# Mutating a minibinder against a DUF302 domain-containing protein

The target was a DUF302 domain-containing protein.

Target sequence: MSAPGLITFPSPRSVPETVAQLESALTARGLKIFALINHSDEAEQAGLAMLPTQVILFGSPRAGTPLMLATPSLAIDLPLKALVAEDATGQTWVTLNDPAYLQARHGFPPELLANLAGATTLIQKTLAP

Starting binder sequence: SLFNLDNLSRKEVEEFFVLFFENREDPEIRVEFVEFSKKVVEQYKDEPDKEFIDLIEDLIMAFSLSDEELLDRAIELMKKLN

Predicted complex (target, then binder):
Amino acid sequence: MSAPGLITFPSPRSVPETVAQLESALTARGLKIFALINHSDEAEQAGLAMLPTQVILFGSPRAGTPLMLATPSLAIDLPLKALVAEDATGQTWVTLNDPAYLQARHGFPPELLANLAGATTLIQKTLAP
Amino acid sequence: SLFNLDNLSRKEVEEFFVLFFENREDPEIRVEFVEFSKKVVEQYKDEPDKEFIDLIEDLIMAFSLSDEELLDRAIELMKKLN
């Protein structure tokens, strides 16, 4: 699952286990879980089949507020999102917006990229085997 | 490589994170931090010492959140690992 502006990491765990692991790692470091969207559950409730697919909305007002004050349009893409989904082979993937893509899209000052670095590296490492 | 950011020792990694954090309000330092953090994560991607890896992540997060308490705790724990 690759499109411009996305970063994807493999997970050795199921979608629900990966979501639980990420929520634990994120909250342990002071990030807030704003919402969890379970697309496959919504599909099932509508009578449609979908492989496990969830989106974690997460972030920190401490990190995100300076970004949105500098460049208000960025608020459409915050809080950050982690897409946790199983592919047709049974492999779980975690996909994020690349902070560089967000910077190119909204034009916020490049020094504010550092506010997004902690979340990306934490997710990458949490998923390592 | 003698002065490159590649192949940093664990002590050098700690020292650079402290230096970056002390200067975290400088826009140039903030830009350089992003590339530095990526290089450190890549250099230690296969590191078997999971506690050290966790501390690297804490140091990166401390910078991102400007969290001095998280930084101080991570440094204290890293000294215990030697």
């Amino acid at each position: 699952m690759s499109a411009p502006g996305l970063i994807t990491f493999p997970s050795p765990r199921s979608v629900p286990e990966t979501v639980a692991q990420l929520e634990s790692a994120l909250t342990a470091r002071g990030l807030k879980i704003f919402a969890l969207i379970n697309h496959s559950d919504e599909a099932e409730q509508a009578g449609l089949a979908m492989l496990p697919t969830q989106v974690i909305l997460f972030g920190s007002p401490r990190a995100g507020t300076p970004l949105m004050l500098a460049t208000p349009s960025l608020a459409i893409d915050l809080p950050l999102k982690a897409l946790v989904a199983e592919d047709a082979t049974g492999q779980t993937w975690v996909t994020l917006n690349d902070p560089a893509y967000l910077q190119a899209r909204h034009g916020f000052p490049p020094e504010l990229l550092a506010n997004l670095a902690g979340a990306t590296t934490l997710i990458q490492k949490t998923l390592a085997p | 490589s003698l002065f490159n950011l590649d192949n940093l020792s664990r002590k050098e990694v700690e020292e650079f994170f402290v230096l970056f954090f002390e200067n975290r309000e400088d826009p140039e330092i903030r830009v350089e931090f992003v590339e530095f953090s990526k290089k450190v994560v890549e250099q230690y991607k296969d590191e078997p010492d999971k506690e050290f890896i966790d501390l690297i992540e804490d140091l990166i997060m401390a910078f991102s959140l400007s969290d001095e308490e998280l930084l101080d705790r991570a440094i204290e724990l890293m000294k215990k690992l030697n």

All structures and outcomes described here were computed predictions, and none was checked by experiment.

## 1. Ser37 to Glu

Binder Ser37, on helix 2, only grazed target Ala117. Its mutation to Glu was predicted to be about indistinguishable from the running best, so the starting design stayed.

Glu37 lay against target Ala117 and hydrogen-bonded to target Thr121, while binder Glu57 lost its own bond to that threonine. One bond may simply have replaced another.

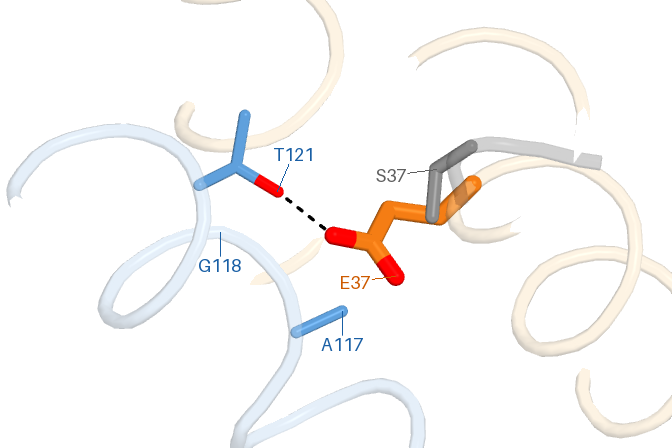
Ser37 to Glu, with the old side chain in gray, the new one in orange, and target Ala117, Gly118 and Thr121 in blue. In every panel, a dashed line is a polar contact in that particular model; the description keeps to bonds found in a majority of the models.

## 2. Met61 to Gln and Leu65 to Asp

On binder helix 3, Met61 touched target Arg29, Leu31, Gly118 and Leu122, and binder Leu65 also rested on Leu31. Introducing Gln and Asp sharply decreased predicted affinity, and both were dropped.

The variant could not be placed reliably on the target. Polar groups probably suited the greasy patch around target Leu31 poorly, although neither mutation could be blamed alone.

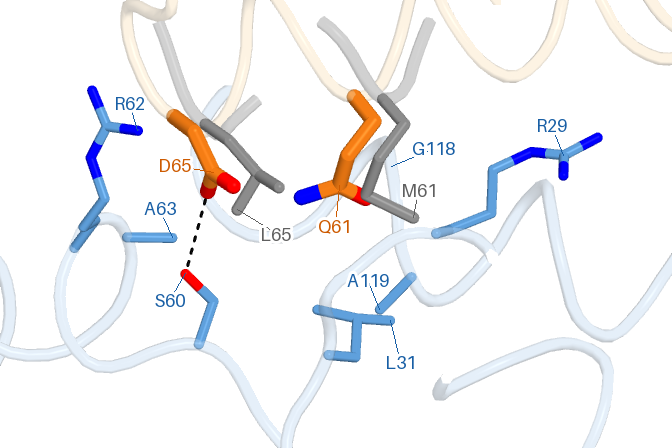
Met61 to Gln and Leu65 to Asp, with target residues including Arg29, Leu31, Arg62 and Gly118.

## 3. Arg30 to Gln

Binder Arg30, on helix 2, touched target Glu111 and Ala114 and hydrogen-bonded to the target's Asn115 and Glu111 backbone. The binder bearing Gln was predicted to engage the target far less tightly than the running best, so Arg30 stayed.

No dependable bound structure emerged. Glutamine is shorter than arginine and uncharged, and probably could not bridge the same partners.

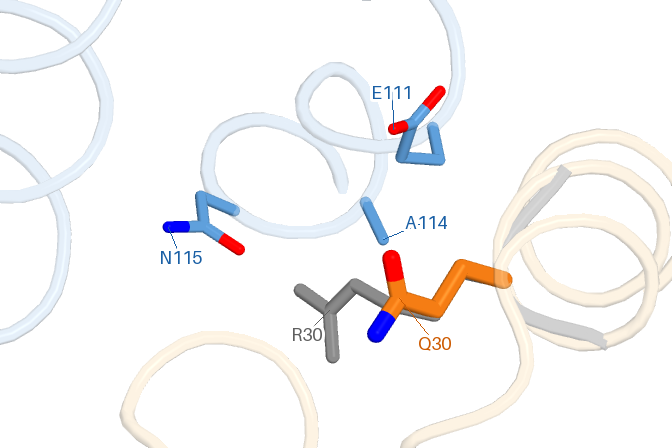
Arg30 to Gln, with target Glu111, Ala114 and Asn115.

## 4. Val34 to Leu

Binder Val34, on helix 2, sat against target Leu113 and Ala114. The binder with Leu was a comparable predicted hit to the running best and was not kept.

Leu34 touched the same residues, while a few contacts elsewhere slipped away. The site appeared to accept a larger hydrophobic side chain without rewarding it.

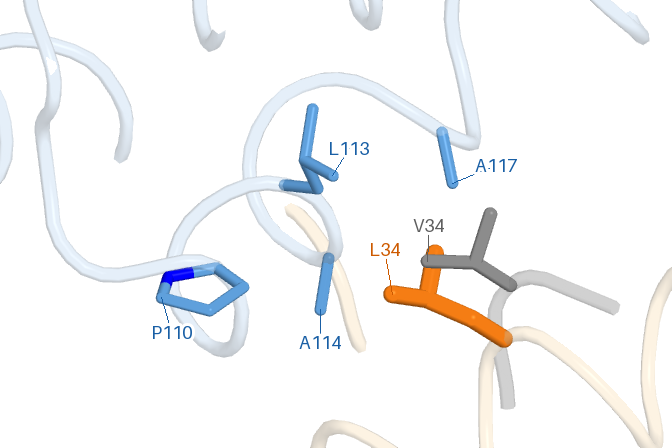
Val34 to Leu, with target Pro110, Leu113, Ala114 and Ala117.

## 5. Ile53 to Glu and Met61 to Gln

On binder helix 3, Ile53 leaned on target Lys125, and Met61 covered the patch around target Leu31. The paired mutations seemed to leave predicted affinity much lower, and were discarded.

No binding arrangement could be trusted. This variant shared Met61 to Gln with variant 2, casting suspicion on the loss of methionine, but that mutation was never tested alone.

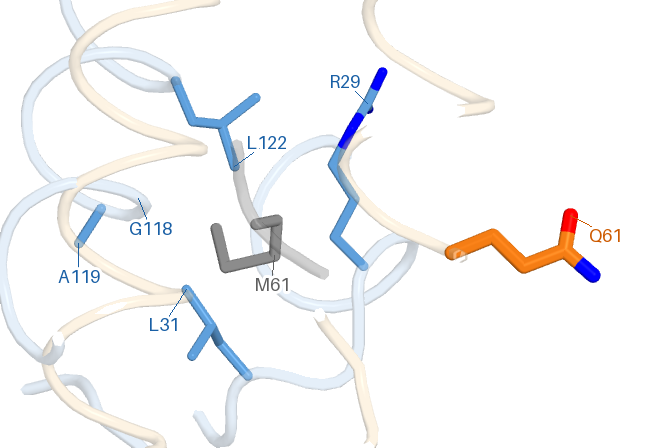
Met61 to Gln, with the variant laid onto the earlier design's pose beside target Arg29, Leu31, Gly118 and Leu122.

## 6. Phe63 to Ile and Asp67 to Trp

Binder Phe63, on helix 3, touched target Ala114, and Asp67, in the following binder loop, formed a salt bridge with target Arg62. Set against the running best, this variant was predicted to bind more weakly and was dropped.

Ile63 made no lasting target contact, while Trp67 lay against target Gly30 and Arg62. The new packing perhaps failed to repay the lost aromatic contact, the lost charge pair, or both.

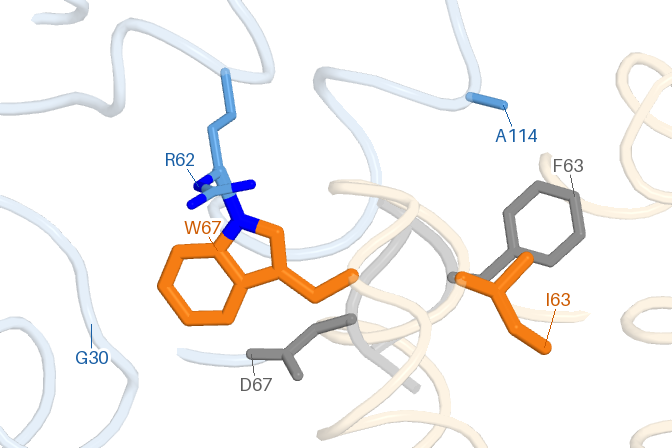
Phe63 to Ile and Asp67 to Trp, with target Gly30, Arg62 and Ala114.

## 7. Glu57 to Ile

Binder Glu57, on helix 3, touched target Thr121, Leu122 and Lys125, hydrogen-bonding to Thr121 and the Leu122 backbone. The prediction flagged Ile here as probably tighter, and this variant became the running best.

Ile57 nestled against target Leu122 and Lys125, although binder Asp67 lost its salt bridge. Burying a carboxylate means stripping away its water, which hydrogen bonds do not always repay. A hydrophobic side chain probably better matched the leucine and the lysine's hydrocarbon stem.

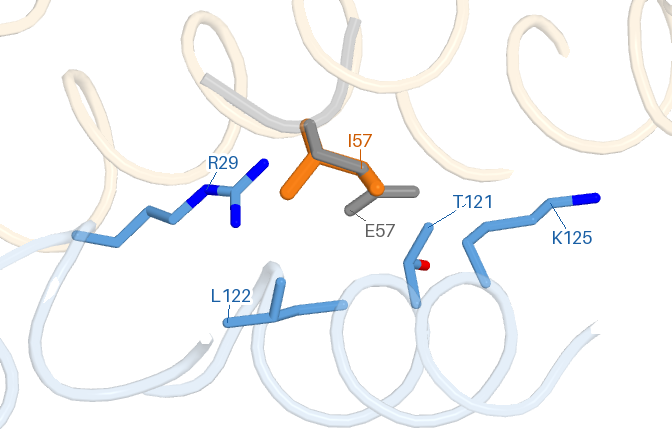
Glu57 to Ile, with target Arg29, Thr121, Leu122 and Lys125.

## 8. Ile60 to Phe

In the new running best, binder Ile60 on helix 3 lay over target Ala117 and Gly118. Introducing Phe decreased predicted affinity, so Ile60 stayed.

Phe60 touched target Thr121 instead. Alanine and glycine let a neighboring helix approach closely, and the ring may have been too bulky for that space.

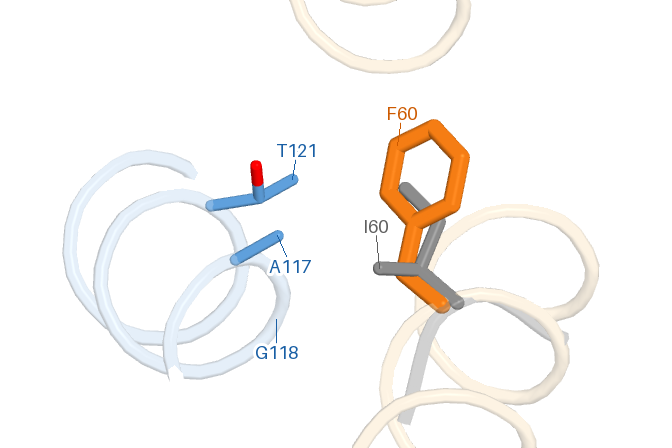
Ile60 to Phe, with target Ala117, Gly118 and Thr121.

## 9. Asp58 to Tyr

Binder Asp58, on helix 3, formed a salt bridge with target Arg29. The binder bearing Tyr was predicted to engage the target much less tightly than the running best, and was set aside.

Tyr58 still touched the arginine but offered no negative charge, suggesting that charge pairing mattered more here than contact alone.

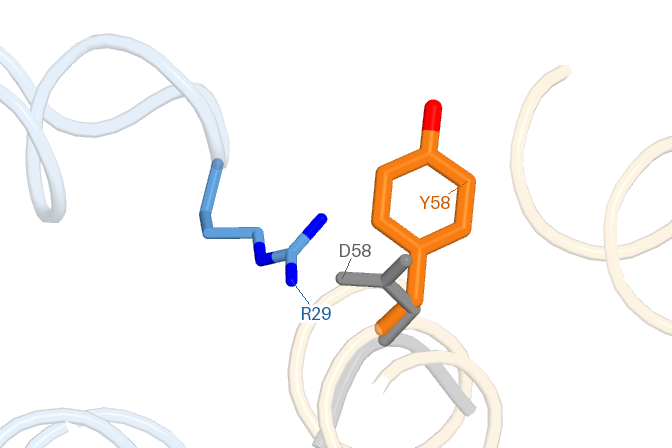
Asp58 to Tyr, with target Arg29.

## 10. Val41 to Ile and Ile53 to Val

Binder Val41, on helix 2, touched target Thr121, and binder Ile53 touched target Lys125. With both mutations, the binder was a comparable predicted hit, and the running best was unchanged.

Both residues kept their partners, and binder Ile57 also reached target Thr121. Adding one methyl group and removing another seemed tolerable, though opposing effects could have cancelled.

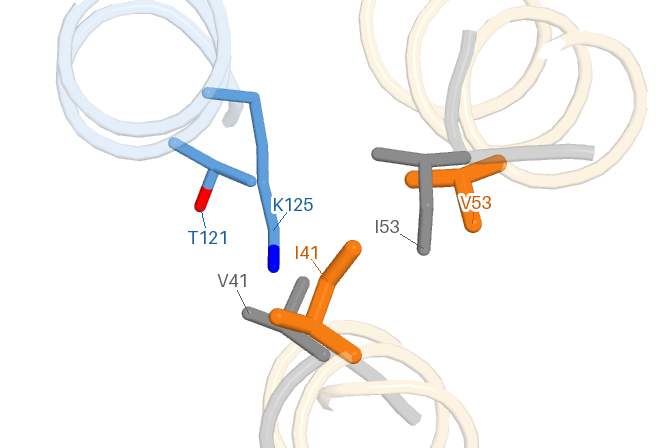
Val41 to Ile and Ile53 to Val, with target Thr121 and Lys125.

## 11. Ser37 to Glu

With Ile57 in place, binder Ser37 had no consistent contact with the target. Its mutation to Glu now appeared to leave predicted affinity higher, and was carried forward.

Glu37 rested on target Ala117 and hydrogen-bonded to the target's Thr121 and Gly118 backbone. In variant 1, binder Glu57 may have competed for that threonine or repelled the new carboxylate. A neutral mutation can be worth revisiting once its neighbors change.

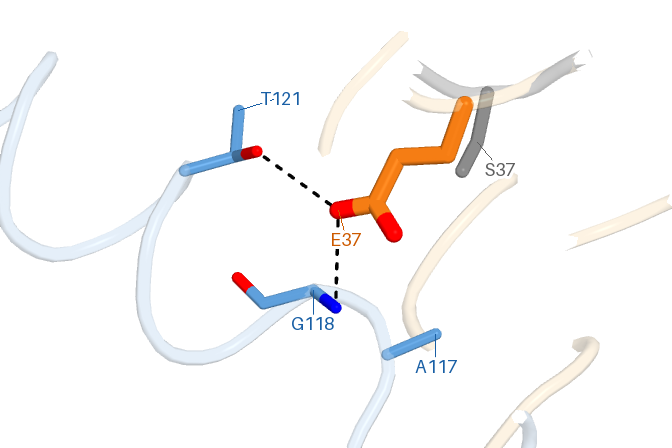
Ser37 to Glu, with target Ala117, Gly118 and Thr121.

## 12. Asp54 to Tyr and Ser66 to Asn

Binder Asp54, on helix 3, formed a salt bridge with target Arg29, and the backbone of binder loop residue Ser66 hydrogen-bonded to target Arg62. Compared with the running best, the variant was predicted to bind more tightly, and both mutations were kept.

Tyr54 lay against target Leu122 and Lys125 and hydrogen-bonded to the backbone of target Lys125 and Thr126. Asn66 preserved the bond to Arg62, while binder Glu37 lost its bond to target Thr121. The tyrosine's contacts offered a plausible explanation, but neither mutation was tested alone.

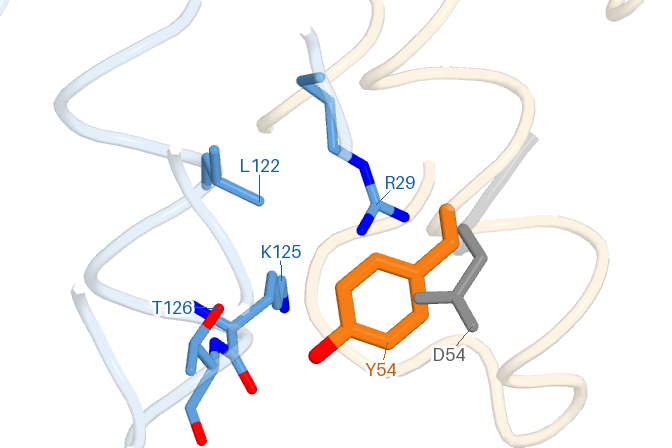
Asp54 to Tyr, with target Arg29, Leu122, Lys125 and Thr126.

## 13. Ser64 to Gln

Binder Ser64, on helix 3, touched target Asn115 and Ala117 and hydrogen-bonded to the latter's backbone. The prediction marked Gln as probably far looser than the running best, so Ser64 stayed.

Gln64 touched target Asn115, Leu116 and Gly118 and bonded to the target backbone at Asn115, Gly118 and Ala119. Binder Glu37 regained target Thr121 but lost Ala117 and Gly118. The longer side chain may have crowded Glu37 out, gaining bonds at a neighbor's expense.

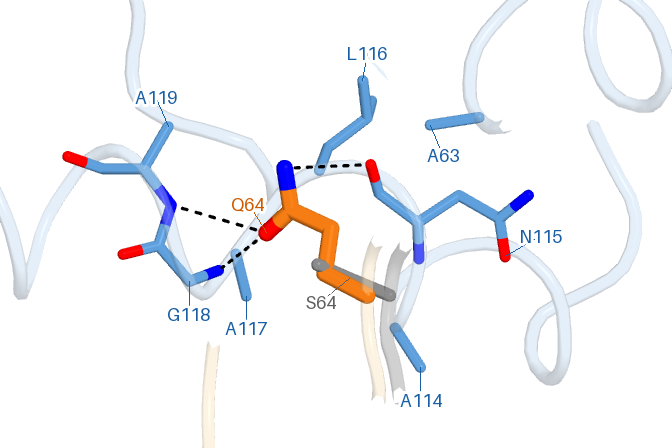
Ser64 to Gln, with target Ala63 and the stretch from Ala114 to Ala119.

## 14. Glu37 to Ala and Arg73 to Lys

Binder Glu37 held target Ala117 and the Gly118 backbone, whereas binder Arg73, on helix 4, had no regular target partner. Introducing Ala and Lys greatly decreased predicted affinity, and neither was kept.

The variant had no credible docked position. Losing the glutamate's contacts was the likelier cause, given variant 11, though an effect of Lys73 could not be excluded.

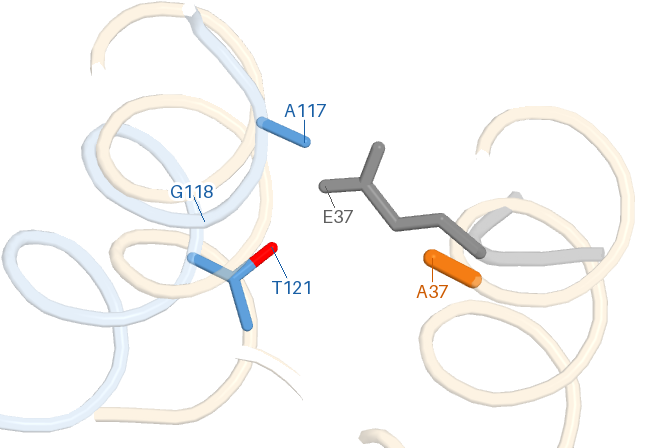
Glu37 to Ala, with the variant laid onto the earlier design's pose beside target Ala117, Gly118 and Thr121.

## 15. Leu70 to Val

Binder Leu70, on helix 4, only brushed target Arg29. The binder bearing Val was predicted to engage the target less tightly than the running best, and was dropped.

Val70 made no persistent target contact, and other contacts shifted, with binder Leu65 leaving target Leu31. So faint a direct contact hardly explained the loss; leucine may instead have supported the binder's own packing.

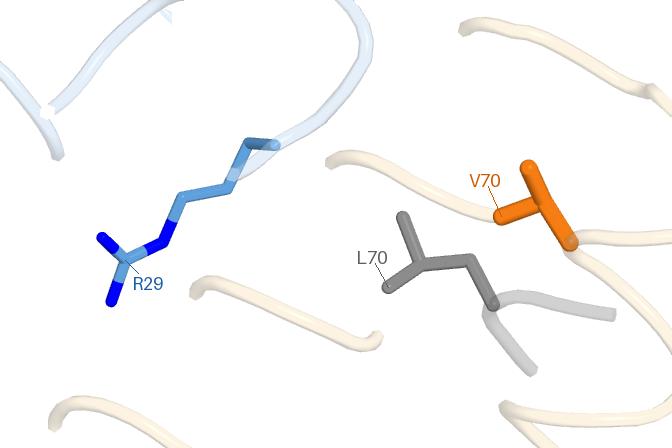
Leu70 to Val, with target Arg29.

## 16. Ala74 to Ser

Binder Ala74, on helix 4, lay away from the target. Mutation to Ser seemed to leave predicted affinity about where it was, and Ala74 stayed.

Ser74 also found no target partner, which probably explained the indifference. Binder Lys50 lost its bond to the backbone of target Pro129 at no evident cost.

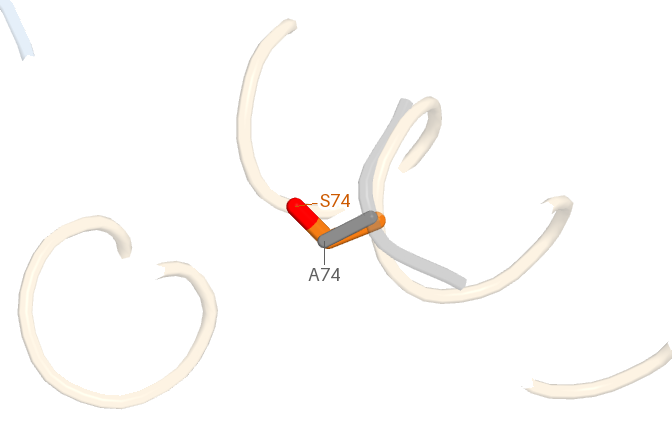
Ala74 to Ser, with no target residue close enough to be drawn.

## 17. Tyr54 to Asp and Ser64 to Gln

Binder Tyr54 engaged target Leu122, Lys125 and Thr126, while binder Ser64 sat against target Asn115 and Ala117. Versus the running best, this variant was predicted to bind more weakly and was not kept.

Asp54 recovered its salt bridge with target Arg29. Gln64 made the same contacts as in variant 13, and binder Glu37 again lost target Ala117 and Gly118, consistent with crowding. The contacts did not clearly explain why the pair cost less than Gln64 alone.

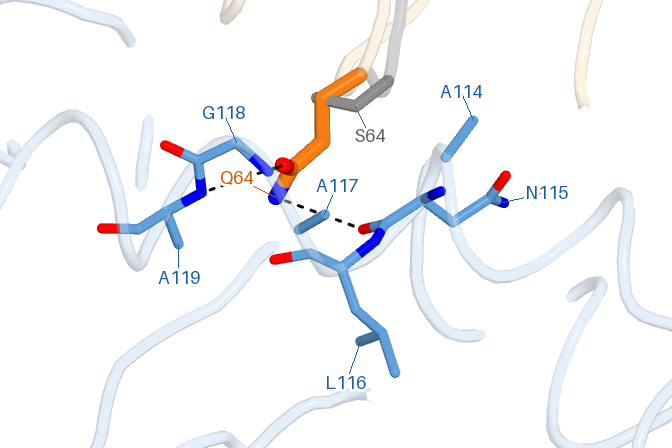
Ser64 to Gln, with the target stretch from Ala114 to Ala119.

## The resulting design

The best design overall was variant 12, carrying Ser37 to Glu, Asp54 to Tyr, Glu57 to Ile and Ser66 to Asn. It was predicted to bind far better than the starting design, with a confidently modelled interface.

Final binder sequence: SLFNLDNLSRKEVEEFFVLFFENREDPEIRVEFVEFEKKVVEQYKDEPDKEFIYLIIDLIMAFSLNDEELLDRAIELMKKLN

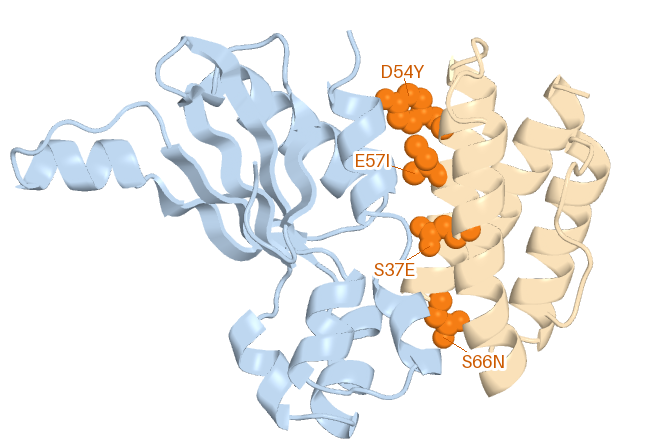
The whole final complex, with the target in pale blue, the binder in pale orange and the side chains that differ from the start as orange spheres.

## What this target wants from a binder

The predictions favored an interface carried by binder helices 2 and 3. On helix 3, they favored hydrophobic side chains: Ile57 against target Leu122 and Lys125, and Ile60 over target Ala117 and Gly118. Binder Ile53, Tyr54, Met61, Phe63 and Leu65 extended that surface, although the evidence for each came from paired mutations. On helix 2, binder positions 34 and 41 tolerated modest changes among aliphatic side chains.

Charged residues were favored where they had specific partners: binder Arg30 with target Glu111 and Asn115, binder Asp58 with target Arg29, and binder Glu37 with the target's Gly118 backbone, once position 57 was Ile.

The predictions argued against replacing those charged residues, making the hydrophobic face polar, or shortening binder Leu70. They also disfavored extra bulk beside the target stretch from Asn115 to Gly118, where the binder fared better with Ile than Phe at position 60, and with Ser than Gln at position 64.